Scientist: A tryptophan on a target loop, with a phenylalanine beside it, stands out at this site. The target is a PEP-CTERM protein-sorting domain-containing protein from Pseudoduganella: MVKKLIGVAALSACSLASAATERLNFLYKGFYLEHLHEYKPDALRWLQVDAEDLNKDGSYTLDELASFQFHGIYQNAGLGQLGCFYGPDSHSCLSSFSYTPGSAPVFAASSGWHIDSGYHDWTVESGVRYTDISVSWFSSRHWVYQWTDQTQLIVGAIPEPSTYAMLSAGLAGMLAFARRRRA

The starting minibinder is: MSFPDRISDEDLAEILAEAERNPDSREGKFYRLLYLLKEGKLTEAQAQSLFQDDEDYRAFERFAERRLAERR

This is the structural model for those sequences.
Amino acid sequence: MVKKLIGVAALSACSLASAATERLNFLYKGFYLEHLHEYKPDALRWLQVDAEDLNKDGSYTLDELASFQFHGIYQNAGLGQLGCFYGPDSHSCLSSFSYTPGSAPVFAASSGWHIDSGYHDWTVESGVRYTDISVSWFSSRHWVYQWTDQTQLIVGAIPEPSTYAMLSAGLAGMLAFARRRRA
Amino acid sequence: MSFPDRISDEDLAEILAEAERNPDSREGKFYRLLYLLKEGKLTEAQAQSLFQDDEDYRAFERFAERRLAERR
């Protein structure tokens, strides 16, 4: 860590690093849920990005993102990857992103996987719609959240604490309780 | 020892057989999910995406842990 205290001799580097990347949070509240044929004022979606204004123009662009996540409070991140990837059984693509403080962020992304026994697809186009479609042996889901004139954007609304850690590891890893580690 | 990834072919066959015994039941669906995860057909993130909330996913995790512990 570099401190300004030790003079300009670059021991102040920590301020450069932390000033370079910011965590930006956006809470969307209130959507028309097409699958329910009903406006739900408490329906929530959550956009979180880490970004740096590399060209110093007061805006954040797709190339300036270090992370992107768009999900609900309770849900895992189907739309949580940078860039575009197209594999035989899965895809993900964050196709656009821009944000200028004072305006709504503009973004579009898609993700999905398909195996013989089912598939799951996600899409989002900011200000338009979010979809979560799954058809499998396990369940069916056909959720469509439409932005409306009543949809609120709450900038800077809060990410949750790290109590989410219990879901991060996968079955074996999350099962740190596993036969030997009894919690 | 990390819980294991040491599922034998025999364990996988038994897991699949349990999944097929009552395929529409909650347990049958959980067994099939476990089978697909252990076969590498789904990632952890993809499996988690099938659940509507964290509590339901934790129920699957508890089921998986119990099943594997009973297997010994």

How do they meet?

Colleague: The binder's second helix lies against that pair, Trp137 and Phe138, while its third reaches the target's Trp113, His120 and Arg141. All structures and outcomes here are computed, not measured.

Scientist: What does L33Q/F51L do, in the binder's second helix and the loop after its third?

Colleague: It comes out far behind the start in the prediction. Leu33 originally rests on the target's Trp137, and Phe51 on Phe138, but the mutant has no reliable placement. Reduced nonpolar contact is a plausible cause, through either change.

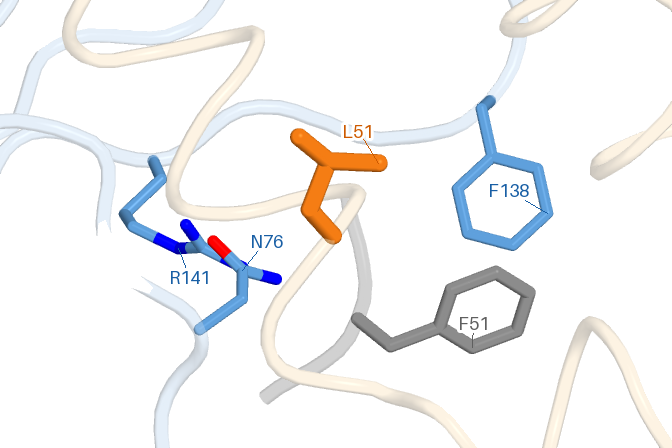
F51L is overlaid on the earlier pose near Asn76, Phe138 and Arg141, with the old side chain gray, the new orange and target residues blue. Throughout, dashed lines are the polar contacts of just the one model drawn; the description keeps to bonds found in a majority of the models.

Scientist: And L33M alone?

Colleague: That comes out ahead and becomes the baseline. Met33 touches both Trp137 and Phe138 of the target, where leucine meets only Trp137. The binder shifts, and its Leu50 gains a backbone hydrogen bond to the target's Ser139. A longer, flexible nonpolar chain may fit the two rings better.

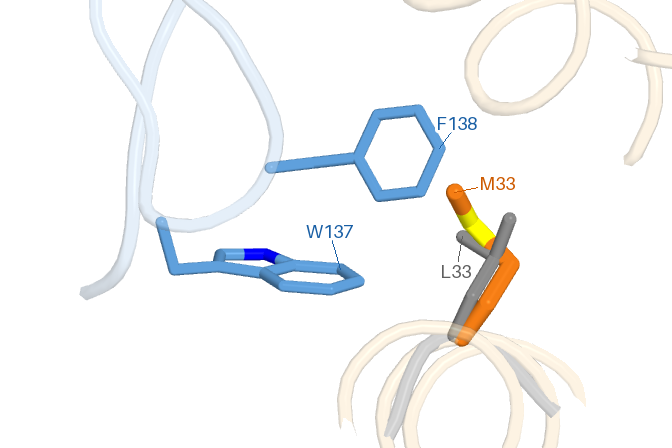
L33M is shown by target Trp137 and Phe138, with the old binder laid onto the new pose.

Scientist: What about S49D, in the third helix?

Colleague: The prediction puts it far behind. Ser49 hydrogen-bonds to the target's His120 and touches Trp122. Aspartate keeps both neighbours and bonds to Trp113, but the binder moves, separating its Lys29 from Trp137 and its Leu50 from Phe138. Those losses may outweigh the new bond.

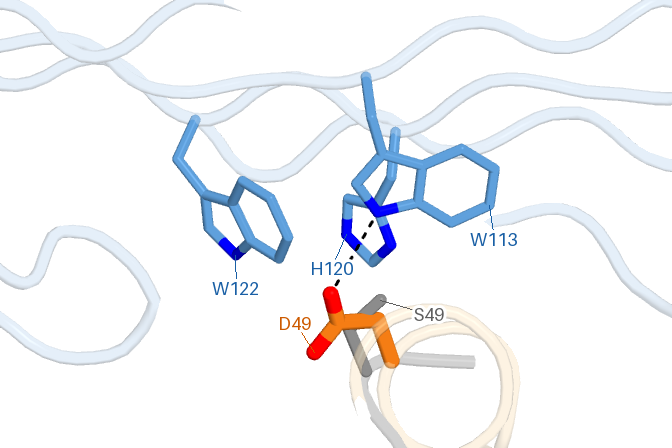
S49D is shown with target Trp113, His120 and Trp122.

Scientist: And S49D/R58A, adding a change in the fourth helix?

Colleague: It comes out behind the baseline, though less so. Asp49 again bonds to the target's Trp113, and in the shifted pose the binder's Gln52 meets Trp143. Neither arginine nor alanine at 58 keeps a target contact, so any softening of the loss seems indirect.

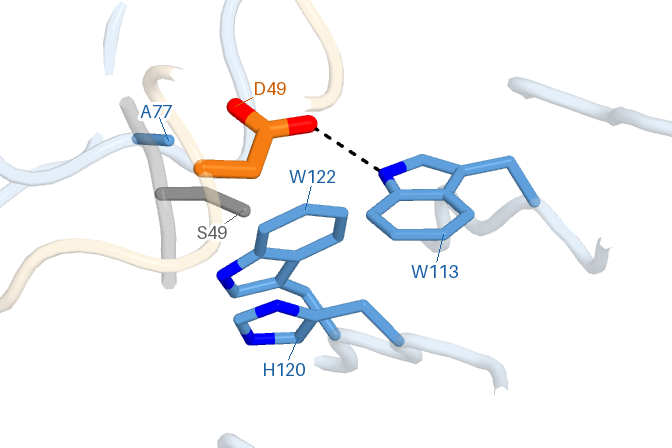
S49D appears among target Ala77, Trp113, His120 and Trp122.

Scientist: How does K41Y/Q46F fare, in the third helix and the loop before it?

Colleague: It falls far behind in the prediction. In the baseline, Lys41 in the loop grazes the target's Ile115, and Gln46 lies against Trp113. With both made aromatic, no dependable pose emerges. The rings may be too bulky, but their effects cannot be separated.

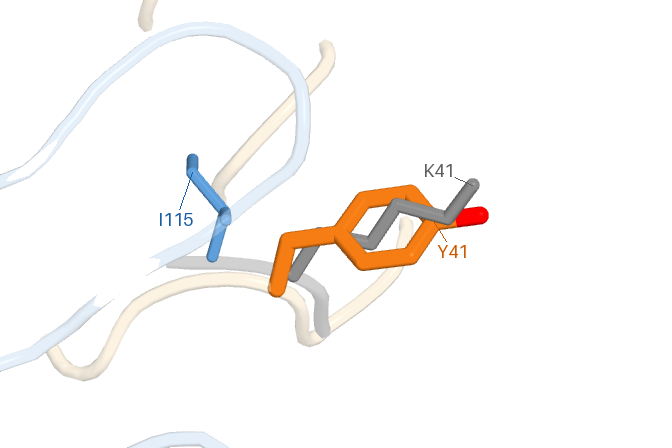
K41Y is overlaid on the earlier pose beside target Ile115.

Scientist: What of L36V/L42F, in the second helix and that same loop?

Colleague: This mutant also comes out far behind. Leu36 and Leu42 normally cover the target's Trp137 and Trp113. Now the binder sits elsewhere, with Val36 against the target's Leu27, Trp46 and Ile73, and Phe42 around Phe26 and Val155. Both changes remain hydrophobic, which suggests that shape matters too.

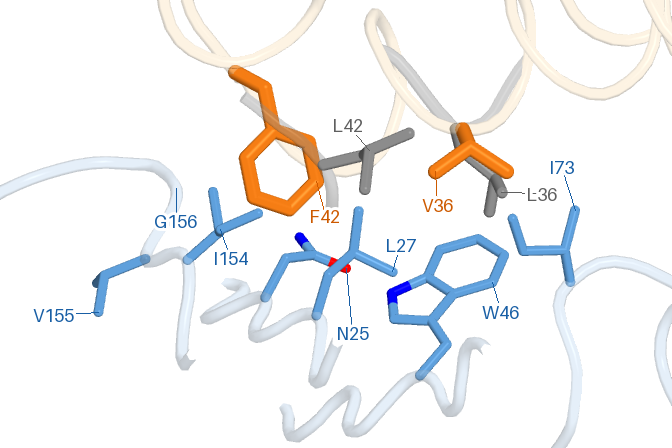
L36V/L42F is shown near target Leu27, Trp46, Ile73 and Val155, with the old binder laid onto the new pose.

Scientist: And K41R/L42F, both in the loop?

Colleague: The pair comes out behind. Arg41 trades lysine's light touch on the target's Ile115 for a salt bridge to Asp89, and Phe42 reaches Trp137 as well as Trp113. These contacts look helpful and do not explain the result.

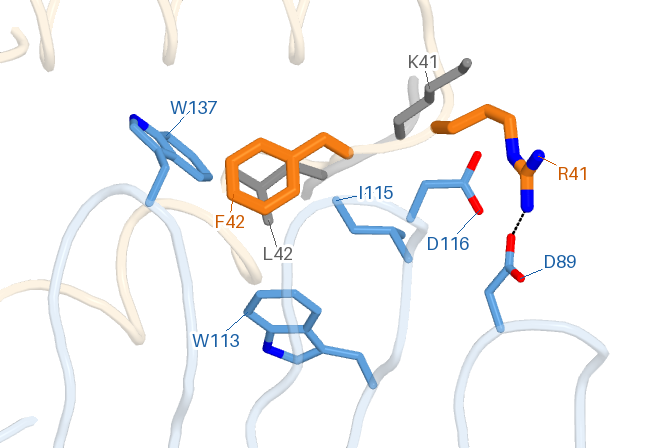
K41R/L42F is shown with target Asp89, Trp113, Ile115 and Trp137.

Scientist: What happens with R32K/L50A, in the second and third helices?

Colleague: It lands far behind in the prediction. Lys32 only brushes the target's Trp137, which arginine leans on. Ala50 keeps Trp113 and makes backbone bonds, but loses leucine's packing against Ser136 and Phe138 as the pose shifts. Alanine may leave that space underfilled, though neither change is isolated.

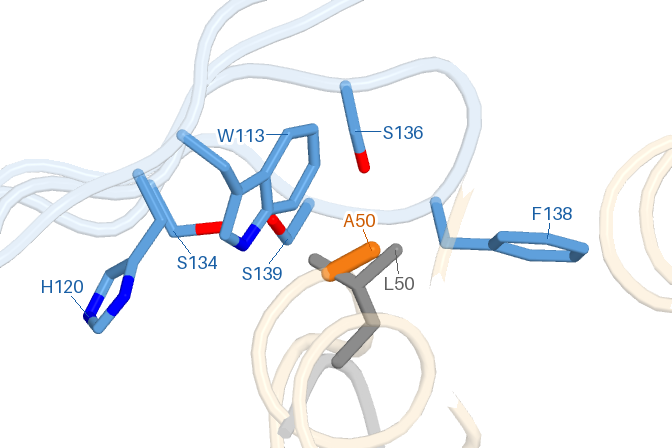
L50A is shown among target Trp113, Ser136, Phe138 and Ser139.

Scientist: And the neighbouring changes L50H/F51N?

Colleague: They come out far behind, with no trustworthy pose. Leu50 and Phe51 both lie against the target's Phe138 in the baseline. Polar replacements probably cover that ring poorly and cost more to remove from water.

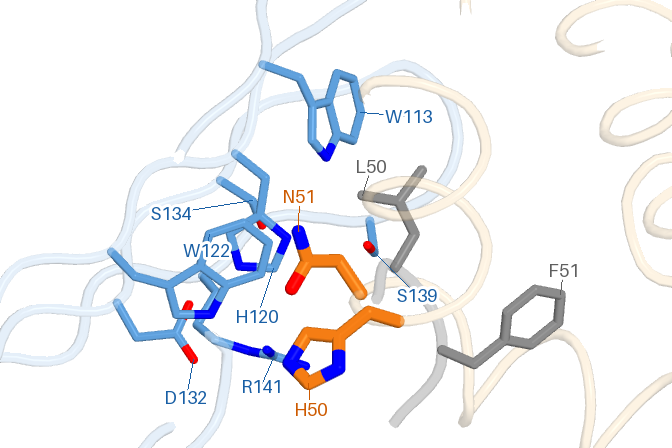
L50H/F51N is overlaid on the earlier pose near target Trp113, His120, Ser139 and Arg141.

Scientist: How about R32N/Q46R?

Colleague: The prediction has it far behind and cannot place it with confidence. Arg32 and Gln46 ordinarily rest on the target's Trp137 and Trp113. Asparagine may be too short for the first ring, or arginine awkward at the second.

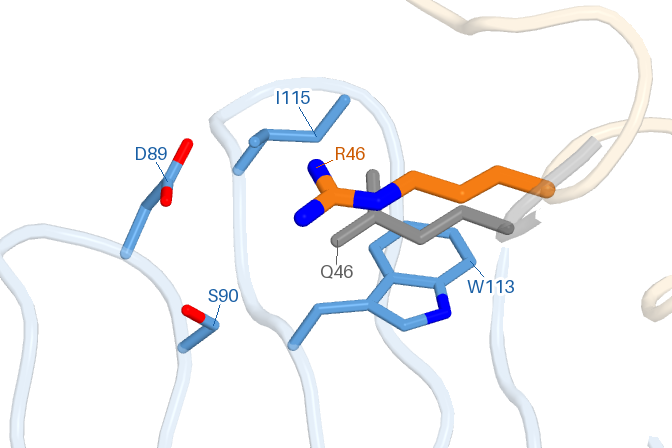
Q46R is shown with target Asp89, Ser90, Trp113 and Ile115.

Scientist: What does L42K/L50Y give?

Colleague: A mutant that comes out far behind, again without a settled pose. Both leucines contact the target's Trp113. A charge at one position or a larger ring at the other could spoil that packing.

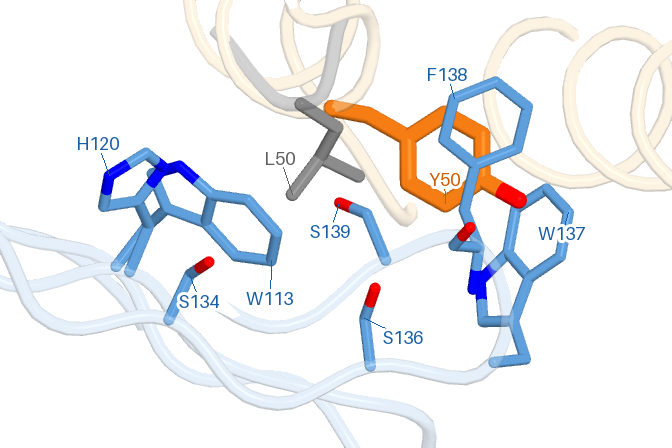
L50Y is overlaid on the earlier pose near target Trp113, Ser136, Trp137 and Phe138.

Scientist: And R32K/D53S, with the latter in the loop after the third helix?

Colleague: It comes out ahead in the prediction, so both join L33M in the baseline. Lys32 lies on the target's Trp137 as arginine does, and either offers a long chain and positive charge suited to an aromatic face. Ser53 skims the target's Tyr74 and Gln75, whereas aspartate has no lasting contact. These small differences do not reveal which change helps.

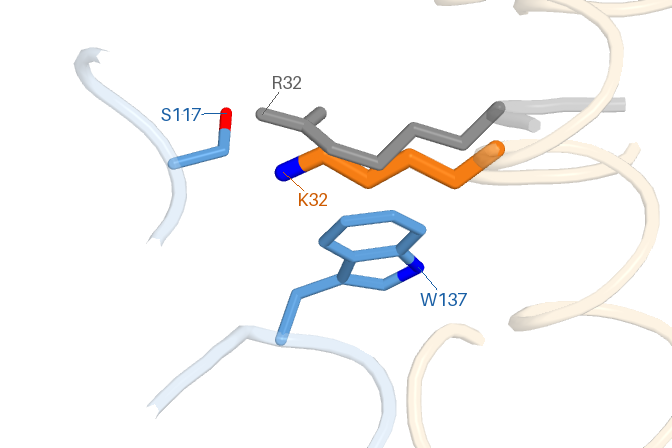
R32K is shown beside target Ser117 and Trp137.

Scientist: What about L50K by itself?

Colleague: It comes out far behind the new baseline. Leu50 nestles among the target's Trp113, Ser136, Trp137 and Phe138, while the lysine mutant finds no convincing pose. Burying a charge among those rings is the likely penalty.

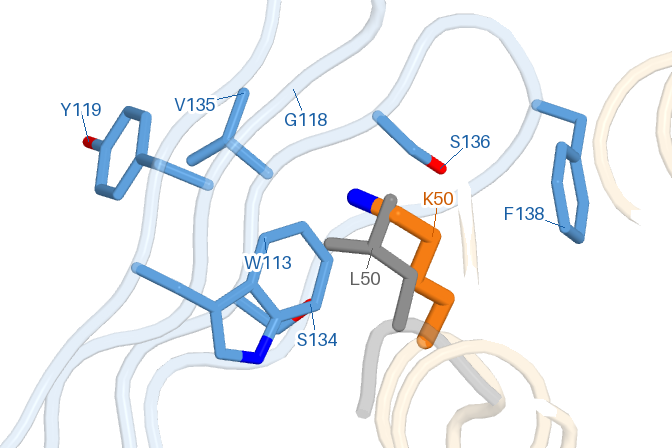
L50K is shown among target Trp113, Tyr119, Ser136 and Phe138.

Scientist: And S49D/Q52D, in the third helix and the following loop?

Colleague: This pair comes out ahead and enters the baseline. Gln52 only skirts the target, whereas Asp52 forms a salt bridge with its Arg141 and rests on Trp143. Asp49 keeps serine's bond to Trp113, but now touches His120 without bonding. As the binder shifts, its Ala19 meets Trp137, and Lys32 bonds to that residue's backbone and reaches Phe138, while Lys29 leaves Trp137 and Phe30 leaves Phe138. The charge pairing may explain why S49D fares differently here, but the baseline differs too.

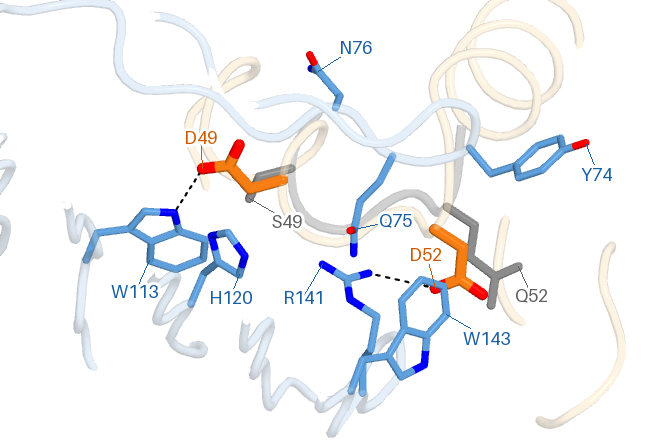
S49D/Q52D is shown with target Trp113, His120, Arg141 and Trp143.

Scientist: How does Q46L/S53M compare?

Colleague: It ends up far behind in the prediction, its placement uncertain. Gln46 sits on the target's Trp113, and Ser53 now on Tyr74. One or both spots may need a polar side chain despite the aromatic neighbour.

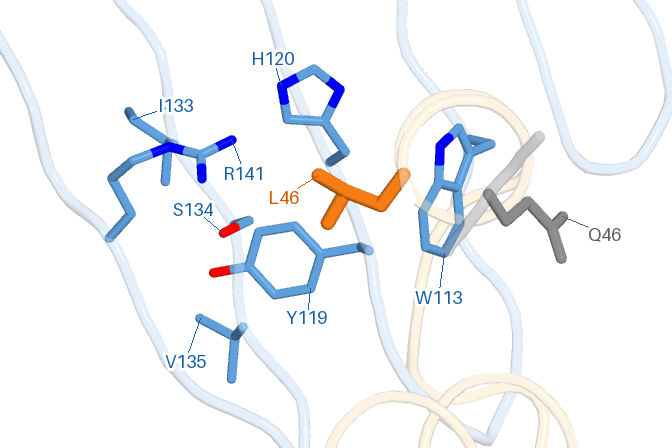
Q46L is overlaid on the earlier pose near target Trp113, His120 and Arg141.

Scientist: Which design is best overall?

Colleague: The one carrying R32K/L33M/S49D/Q52D/D53S. It comes out far ahead of the start, with a confidently predicted interface: MSFPDRISDEDLAEILAEAERNPDSREGKFYKMLYLLKEGKLTEAQAQDLFDSDEDYRAFERFAERRLAERR

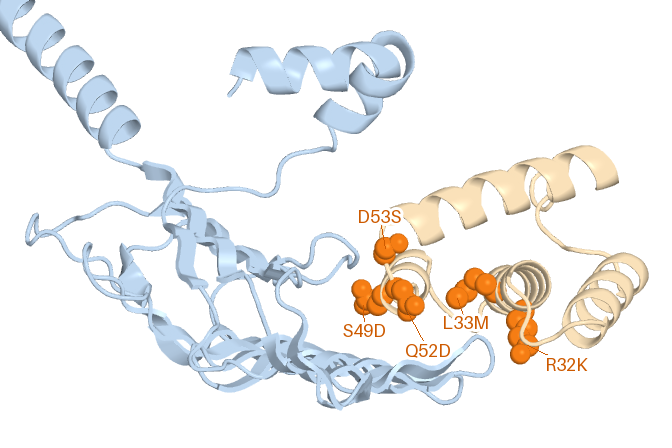
The final complex shows the target in pale blue and the binder in pale orange, with side chains that differ from the start as orange spheres.

Scientist: So what does this target want from a binder?

Colleague: The predictions favor well-fitted cover for its Trp113, Trp137 and Phe138. On the binder, that means leucine at 50 and flexible methionine at 33, each supported by a single change. Paired changes suggest keeping Leu36, Leu42, Phe51, Gln46 and a long positive side chain at 32. Near the target's Arg141 and Tyr74, the favored combination is aspartates at 49 and 52 with a small serine at 53. The predictions argue against Asp49 alone, against lysine at 50 and, less directly, against small, polar or aromatic residues there. Extra rings do not pay off in any mutant here, even against so aromatic a site.